# Mutants of a nanobody modelled against a Yersinia GyrI-like protein

The starting design is a 122-residue nanobody that lays CDR2 and CDR3 across a largely helical surface of its target, a GyrI-like domain-containing protein from Yersinia. All structures are computed, and every effect on binding is a prediction from them, not a measurement.

Target: MKPKKILCSRKLVSGISVRTQNSEEFEPKTAKIGELWNTFFTRNLANNIPGRLADTPLVGVYSNYASDVNDYYDATAGVLVSGPNADFSCVVLHPGLYLVFEARGKMPEAIMEAWDGVWKYFEQHSEITRSYLSDYELYTGANEVQIYVGVED

Starting design: QVQLQESGGGLVQAGGSLRLSCAVSGSFNYFGPSDWYRQAPGKQRELVASLNFIGLADYADSVKGRFTITRDNAKNTVYLQMNSLKPEDTAVYYCHADFFPSPKHRDREEYWGQGTQVTVSS

Co-folded model of the target and the binder:
Amino acid sequence: MKPKKILCSRKLVSGISVRTQNSEEFEPKTAKIGELWNTFFTRNLANNIPGRLADTPLVGVYSNYASDVNDYYDATAGVLVSGPNADFSCVVLHPGLYLVFEARGKMPEAIMEAWDGVWKYFEQHSEITRSYLSDYELYTGANEVQIYVGVED
Amino acid sequence: QVQLQESGGGLVQAGGSLRLSCAVSGSFNYFGPSDWYRQAPGKQRELVASLNFIGLADYADSVKGRFTITRDNAKNTVYLQMNSLKPEDTAVYYCHADFFPSPKHRDREEYWGQGTQVTVSS
Repeated sequence: MKPKKILCSRKLVSGISVRTQNSEEFEPKTAKIGELWNTFFTRNLANNIPGRLADTPLVGVYSNYASDVNDYYDATAGVLVSGPNADFSCVVLHPGLYLVFEARGKMPEAIMEAWDGVWKYFEQHSEITRSYLSDYELYTGANEVQIYVGVED
Repeated sequence: QVQLQESGGGLVQAGGSLRLSCAVSGSFNYFGPSDWYRQAPGKQRELVASLNFIGLADYADSVKGRFTITRDNAKNTVYLQMNSLKPEDTAVYYCHADFFPSPKHRDREEYWGQGTQVTVSS
């Protein structure tokens, strides 16, 4: 799998966030990301977040890394917005270079396959360093997802 | 343990409507995606409707505009509203759920109901 390399501008995402780590997400009793999305859905936040940019995908953001994927980070379920607001979390999608990984198919298989592609790619390409500033999932349709992984030049 | 129990199937005339229910019992910290599949005699099981973990619904082309999937979190129940039913909708309908801790990992549990028969007469 060869991801596209894309230079991205700064963007802002607003929604709801949790602090978690992969070891907690592996266990149903401590996992938070699934419940985060369920709350986002049941509160109809896609339609209730002020300043949402029209017709843009739902976004899952991973940010504020303590170090790498094996330590604490923030997970945010949200939408792209024109500016911050007082009622919801706001997270920056940092400007810079991203590798973009795509998958199509029924969820959650598609998003899981996309992340498997990410892990395999970086395992095979040690010359490419992740920035760990922001990484995000764009849900471009019910059966379509893109993962943007921040990398250093 | 998580268990899925379908109800609401039966015999209906073409052009009629049915509402299937899928009650989820058991204990989880979160409630994963909910789907409806169907299987007609001698055919492979096919996805009819899905409501994924981010709240986006998708439908098989054969049912678009006629079927609607919804979820009631207070009742831990997923519904399939089936309108304008046709004889070719005759099948056993299965509720399916994926419970997973994170979209970043392959660790997940799939659960299936036992099915409910829908028969559409002409």

Numbering is sequential along each chain. In CDR2, F53 and I54 rest against target W37 and Y139. CDR3 stretches from target P108 and M112 to F26 and W115, while binder D35 and D98 form salt bridges with target K106.

Each mutant is built on and compared with the template, the best design so far. Mutated residues are always the binder's, and their contact partners the target's.

## F53->Y, I54->V

F53 packs against target W37, M107, I111 and Y139, and I54 against W37, L58 and Y139. The pair improves predicted binding and becomes the template. Y53 gives up M107 but hydrogen-bonds to Y139, while the smaller V54 keeps the same partners. Adding a polar bond while preserving most of the packing may help, though neither mutation is isolated.

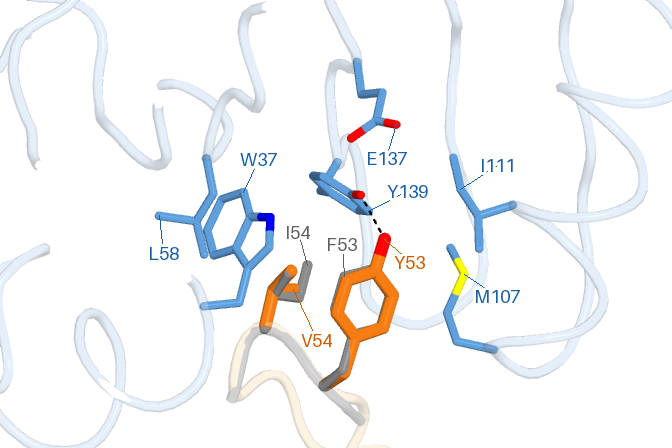
F53->Y and I54->V near target W37, L58 and Y139, with old side chains gray, new ones orange and target residues blue. Dashes in these pictures mark polar contacts in a single prediction; the text follows the consensus of the predictions, so the two can differ.

## Y53->F, R106->S

Y53 hydrogen-bonds to target Y139, and R106 only grazes M112. Against the template, this mutant roughly ties on predicted affinity and is not kept. F53 loses the bond but regains M107, and S106 remains peripheral. The ring may therefore matter more than its hydroxyl.

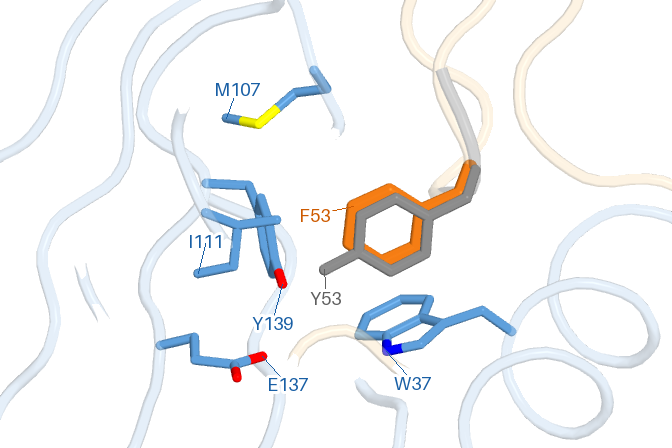
Y53->F near target W37, M107, I111 and Y139.

## N52->A, Y53->M, D58->E, K104->T

N52 hydrogen-bonds to the backbone of target A142, Y53 to Y139 and D58 to N143, while K104 lies against Y62 and W115. The mutant shows greatly reduced predicted binding. It cannot be placed reliably, so its contacts are unknown. Disturbing CDR2's polar bonds and CDR3's packing together may remove too much support.

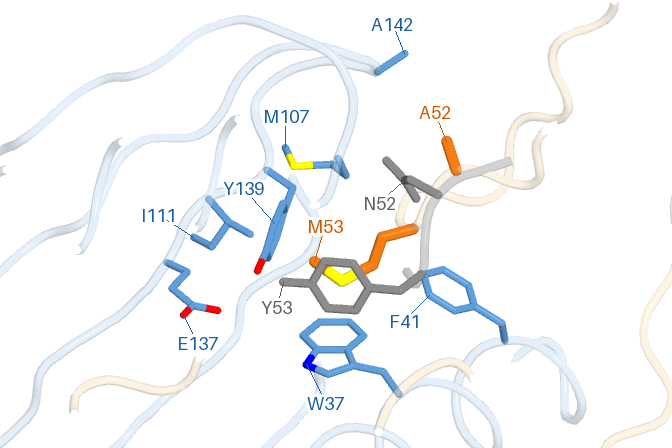
Y53->M and N52->A near target W37, Y139 and A142.

## S50->V, N52->F, D98->Y, P101->N

S50 brushes target K106, N52 contacts M107 and A142, D98 touches P108, and P101 meets P28 and G34. The net prediction is far poorer binding, with no dependable pose. Phenylalanine cannot form the side-chain hydrogen bonds of N52, which is one possible cause among several.

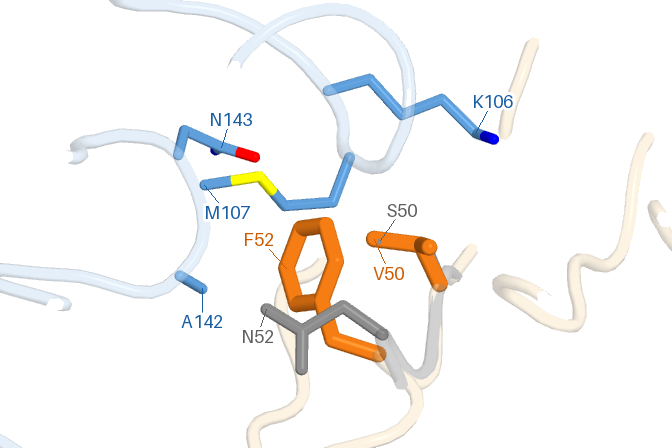
N52->F and S50->V, laid onto the template's pose near target K106, M107 and A142.

## S102->I, R106->Y

S102 hydrogen-bonds to target E25, and R106 sits at the edge of M112. Against the template, the mutant loses heavily on predicted affinity. Its position is uncertain, so contacts offer no explanation. Isoleucine lacks serine's hydroxyl, and either replacement might alter the loop's shape.

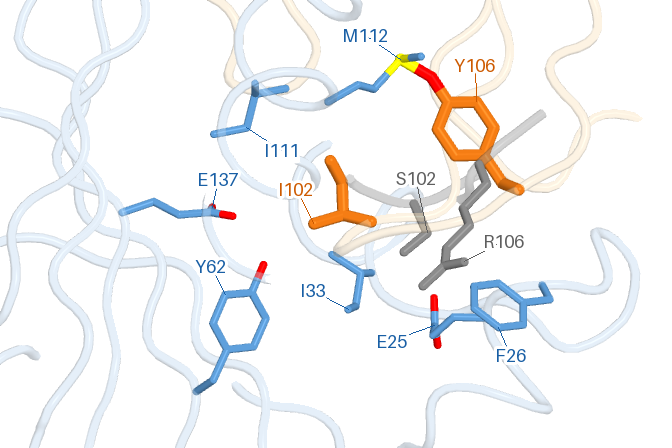
S102->I and R106->Y near target E25, I33 and M112.

## N52->F, F100->E, R106->I, R108->N

N52 bonds to target A142, F100 and R108 pack against P108 and M112, and R106 skims M112. R108 also pairs with E109. The mutant shows much weaker predicted binding and no trustworthy placement. Trading an aromatic ring for an acid, while removing a salt-bridging arginine, probably suits this nonpolar patch and its neighbouring glutamate poorly.

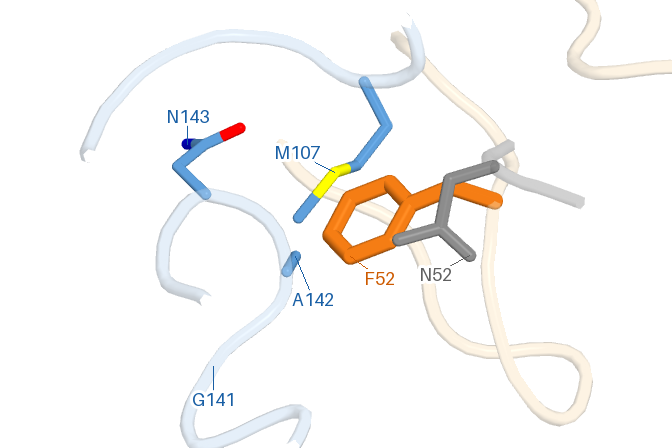
N52->F, laid onto the template's pose near target M107, A142 and N143.

## P33->S, D98->E, P101->K

P33 and D98 both touch target P108, while P101 packs against P28 and shares a backbone hydrogen bond with G34. The result is improved predicted binding, and this mutant becomes the template. S33 hydrogen-bonds to K106, and the longer E98 reaches it for a salt bridge, despite lying near the like-charged E109. K101 keeps proline's contacts. Better engagement of target K106 is a plausible reason.

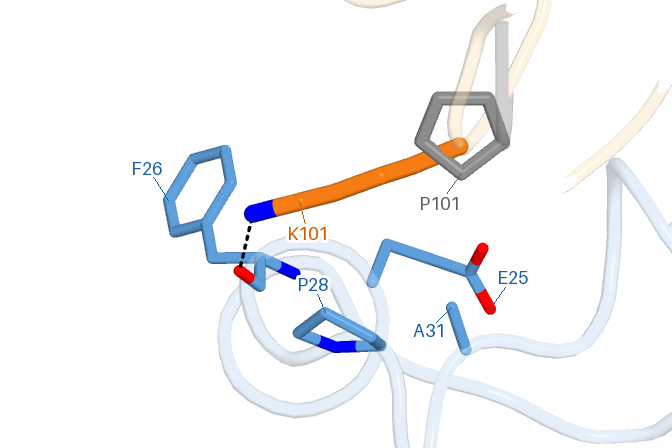
P101->K near target E25, F26 and P28.

## Y53->F, E98->R, K101->P, H105->S

Y53 bonds to target Y139, E98 pairs with K106, K101 touches P28 and G34, and H105 lies against E25 and F26. Against the template, the mutant loses on predicted affinity. R98 gains a salt bridge with E109 but puts positive charge beside K106. F53 packs only against M107 and Y139, S105 makes little contact, and P101 keeps the same partners. Repulsion and thinner packing may outweigh the new bridge.

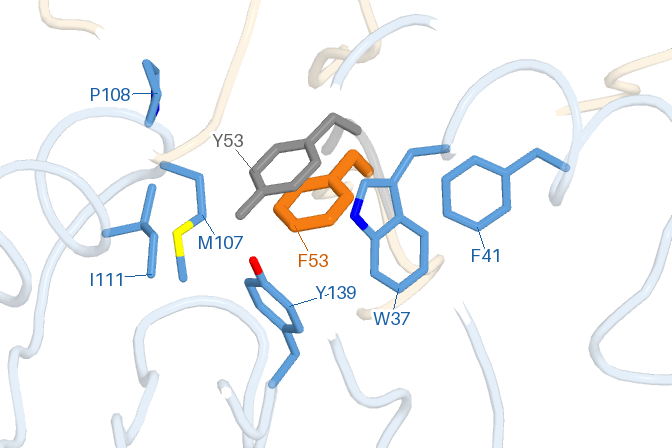
Y53->F near target W37, M107 and Y139.

## N52->Y, A57->W, F100->L, H105->V

N52 bonds to target A142, which A57 grazes. F100 covers P108 and M112, and H105 meets E25 and F26. The mutant shows sharply reduced predicted binding, and no reliable pose emerges. Large rings might crowd CDR2 while smaller side chains thin CDR3's packing, but this is conjecture.

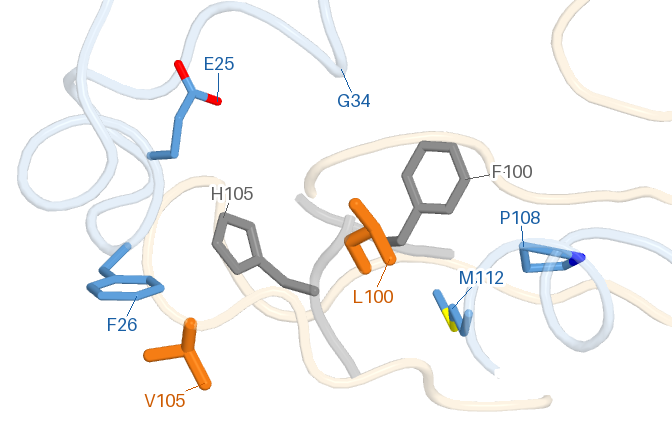
F100->L and H105->V, laid onto the template's pose near target F26, P108 and M112.

## Y30->E, V54->I, R106->S

Y30 packs against target G34, E35 and N38, and V54 against W37, L58 and Y139. In this template, R106 forms a salt bridge with D116. The prediction is far poorer binding. The pose shifts, E30 and S106 make no stable contact, I54 loses L58, and binder S33 and D35 release target K106. An acid near E35 may be repelled, and serine, tolerated earlier at 106, now costs a salt bridge.

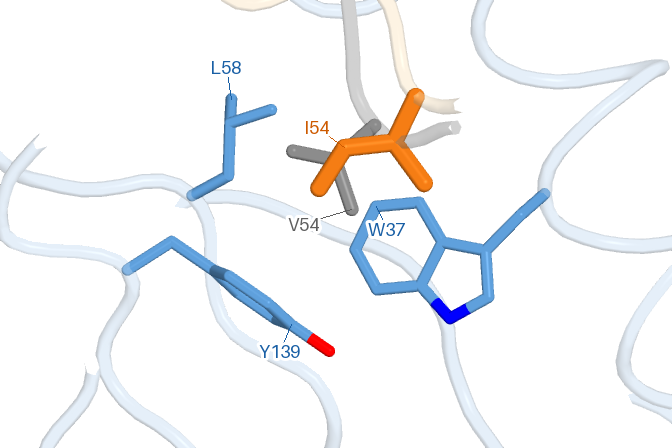
V54->I near target W37, L58 and Y139.

## Y53->Q, E98->G, S102->T

Y53 now spans target W37, M107, P108, I111 and Y139, E98 pairs with K106, and S102 lightly touches E25 and nearby residues. Against the template, the mutant loses on predicted affinity. Q53 retains only P108, and G98 cannot form the salt bridge. T102 bonds to the E25 backbone, apparently too little to offset those losses.

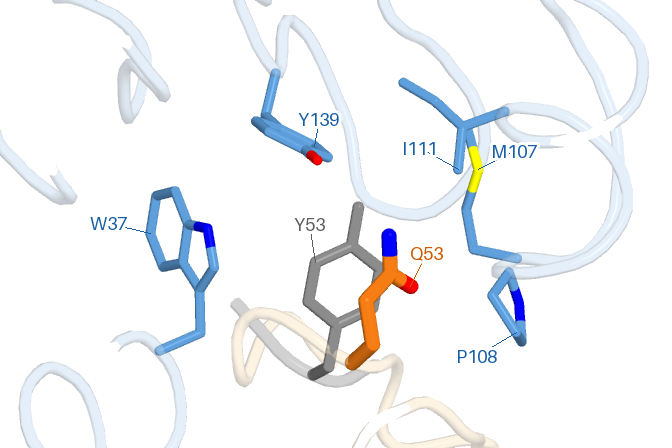
Y53->Q near target W37, P108 and Y139.

## N29->G, L51->A, E98->D, H105->Y

N29 grazes target P28, L51 packs against F41, E98 pairs with K106, and H105 meets E25 and F26. The mutant shows greatly reduced predicted binding. G29 and A51 make no lasting contact, and Y105 lies against E109 and M112 instead. D98 keeps the salt bridge, so lost packing at F41 and F26 seems a likelier cause.

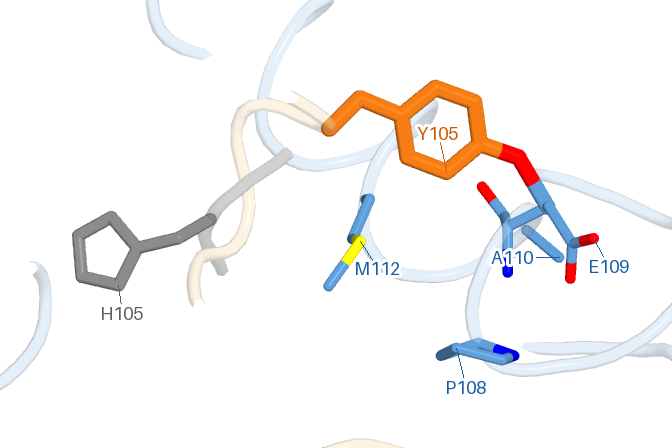
H105->Y near target E109 and M112, with the template laid onto the new pose.

## L51->N, N52->S, V54->T

These CDR2 residues contact target F41, the M107 and A142 region, and the W37 and L58 patch, respectively. Overall, predicted binding is poorer. N51 scarcely reaches F41, S52 loses the A142 hydrogen bond, and T54 loses L58. Polar side chains at 51 and 54 probably match their hydrophobic partners less well.

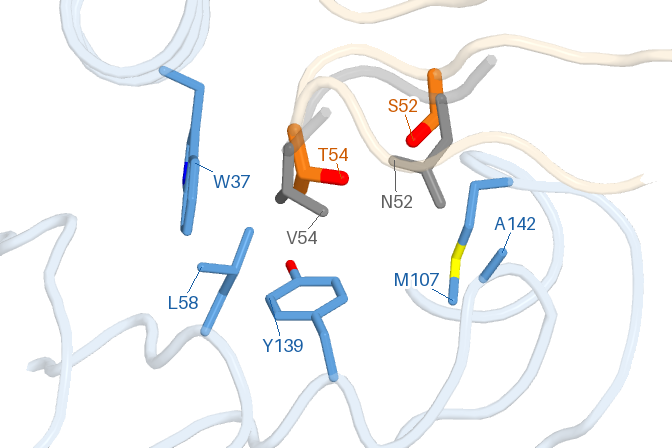
V54->T and N52->S near target W37, L58, M107 and A142.

## N52->W, K101->W, S102->H, K104->M

N52 bonds to target A142, K101 to the G34 backbone, S102 brushes E25, and K104 packs against I33, Y62 and W115. Against the template, the mutant loses on predicted affinity. New contacts are plentiful: W52 reaches P108, I111 and Y139, W101 meets F26, H102 bonds to Y73, and M104 reaches W119. However, the A142 and G34 bonds disappear, and Y53 loses M107 and P108. The added bulk may displace useful interactions.

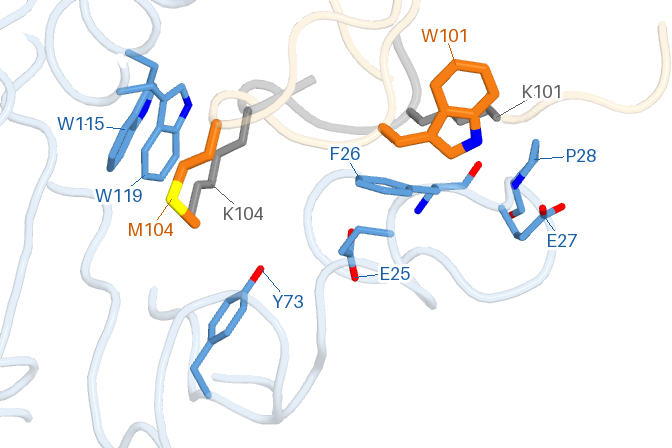
K104->M and K101->W near target F26, P28, W115 and W119.

## L51->V, Y53->T, H105->V, R108->K

L51 touches target F41, Y53 fills the patch around W37 and Y139, H105 meets F26, and R108 contacts E109 and M112. The mutant shows much weaker predicted binding. The pose shifts: V51 disengages, T53 keeps only P108, V105 moves toward M112, and K108 retains just the E109 salt bridge. The shorter CDR2 side chains probably leave their hydrophobic site underfilled.

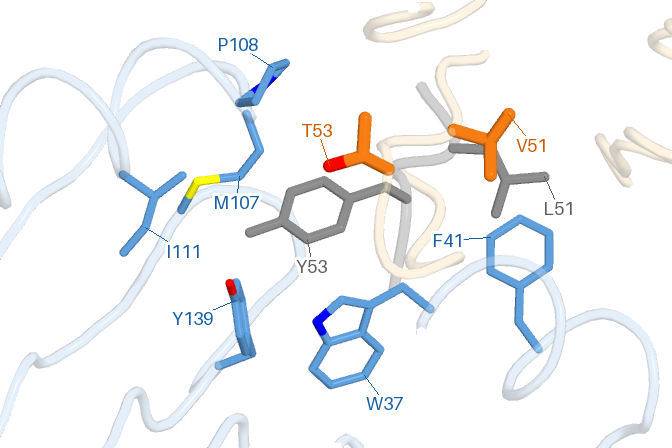
Y53->T and L51->V near target W37, F41 and Y139.

## N52->I, K104->R

N52 hydrogen-bonds to the backbone of target A142, and K104 lies against I33, Y62 and W115. The prediction here is poorer binding. I52 touches M107 and A142 without the hydrogen bond, while R104 packs against Y62 and Y73. The missing bond is a plausible cause, although the pair's effects cannot be separated.

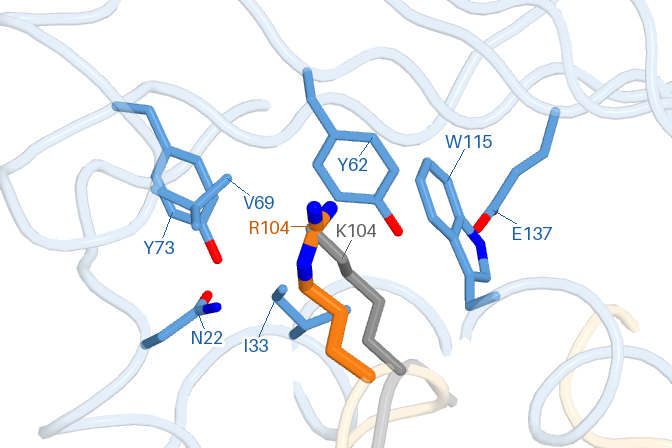
K104->R near target Y62, Y73 and W115.

## Y30->F, P103->Y, K104->R, H105->N

Y30 touches target G34, E35 and N38, P103 meets I33, K104 lies against I33, Y62 and W115, and H105 against E25 and F26. Against the template, this mutant wins on predicted affinity and replaces it. F30 packs against G34, P108 and M112. Y103 adds I111 and hydrogen-bonds to E137, R104 bonds to N22 and Y73, and N105 bonds to the F26 backbone. This mix of packing and polar bonds probably accounts for the gain. R104 also appeared in the preceding mutant, so its value may depend on its neighbours.

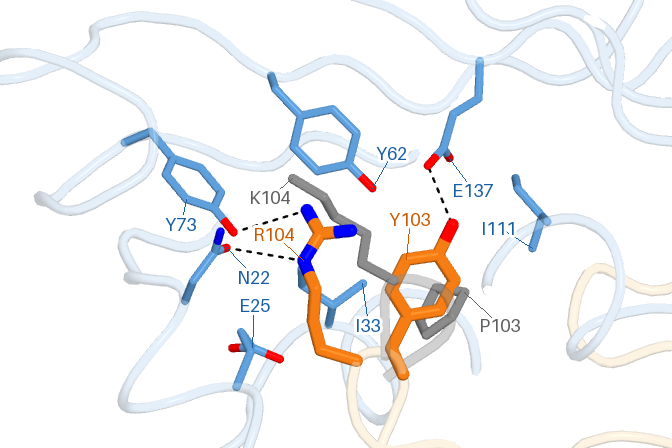
K104->R and P103->Y near target N22, Y73, I111 and E137.

## D58->L, Y103->K, R104->W

D58 hydrogen-bonds to target N143, Y103 to E137, and R104 to N22 and Y73. The mutant shows reduced predicted binding and is not kept. K103 forms a salt bridge with E137 but loses I111, W104 packs broadly among aromatic residues but loses N22, and L58 hardly touches N143. The new contacts apparently fail to compensate.

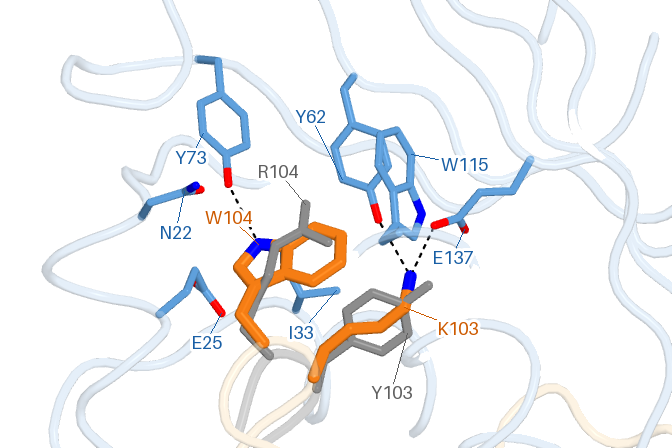
R104->W and Y103->K near target N22, Y62, W115 and E137.

## The final design and what the target favors

The best design carries Y30->F, P33->S, F53->Y, I54->V, D98->E, P101->K, P103->Y, K104->R and H105->N. It is predicted to bind far better than the starting design, with a confidently modelled interface.

Final design: QVQLQESGGGLVQAGGSLRLSCAVSGSFNFFGSSDWYRQAPGKQRELVASLNYVGLADYADSVKGRFTITRDNAKNTVYLQMNSLKPEDTAVYYCHAEFFKSYRNRDREEYWGQGTQVTVSS

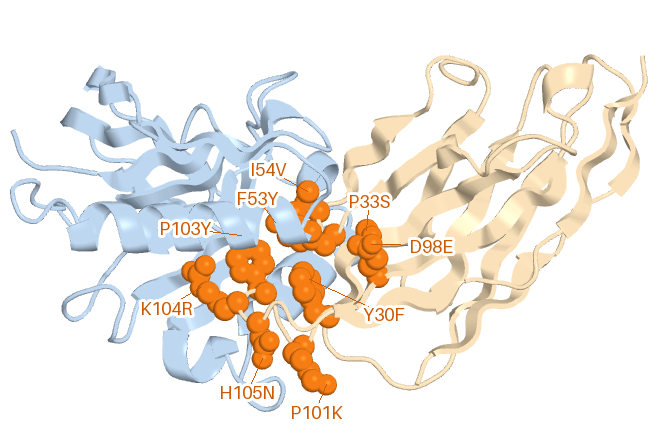
The final complex, with the target pale blue, the binder pale orange and side chains that differ from the start as orange spheres.

Because mutations come in groups, individual preferences are inferences. In CDR2, the predictions favor leucine at 51 against target F41, an aromatic ring at 53 against W37, M107 and Y139, and a compact hydrophobe at 54 against L58. Binder N52 and D58 supply hydrogen bonds to target A142 and N143, and every mutant replacing N52 fares worse.

Further along, the models favor acids at binder 35 and 98 to pair with target K106, and phenylalanines at 30 and 100 over P108 and M112. CDR3 does best with Y103 reaching target E137, R104 reaching N22 and Y73, N105 bonding to the F26 backbone, and R106 pairing with E113 and D116.

The predictions argue against shrinking 51 or removing the ring at 53, placing acids at 30 or 100, putting positive charge beside target K106, and trading well-placed hydrogen bonds for bulk.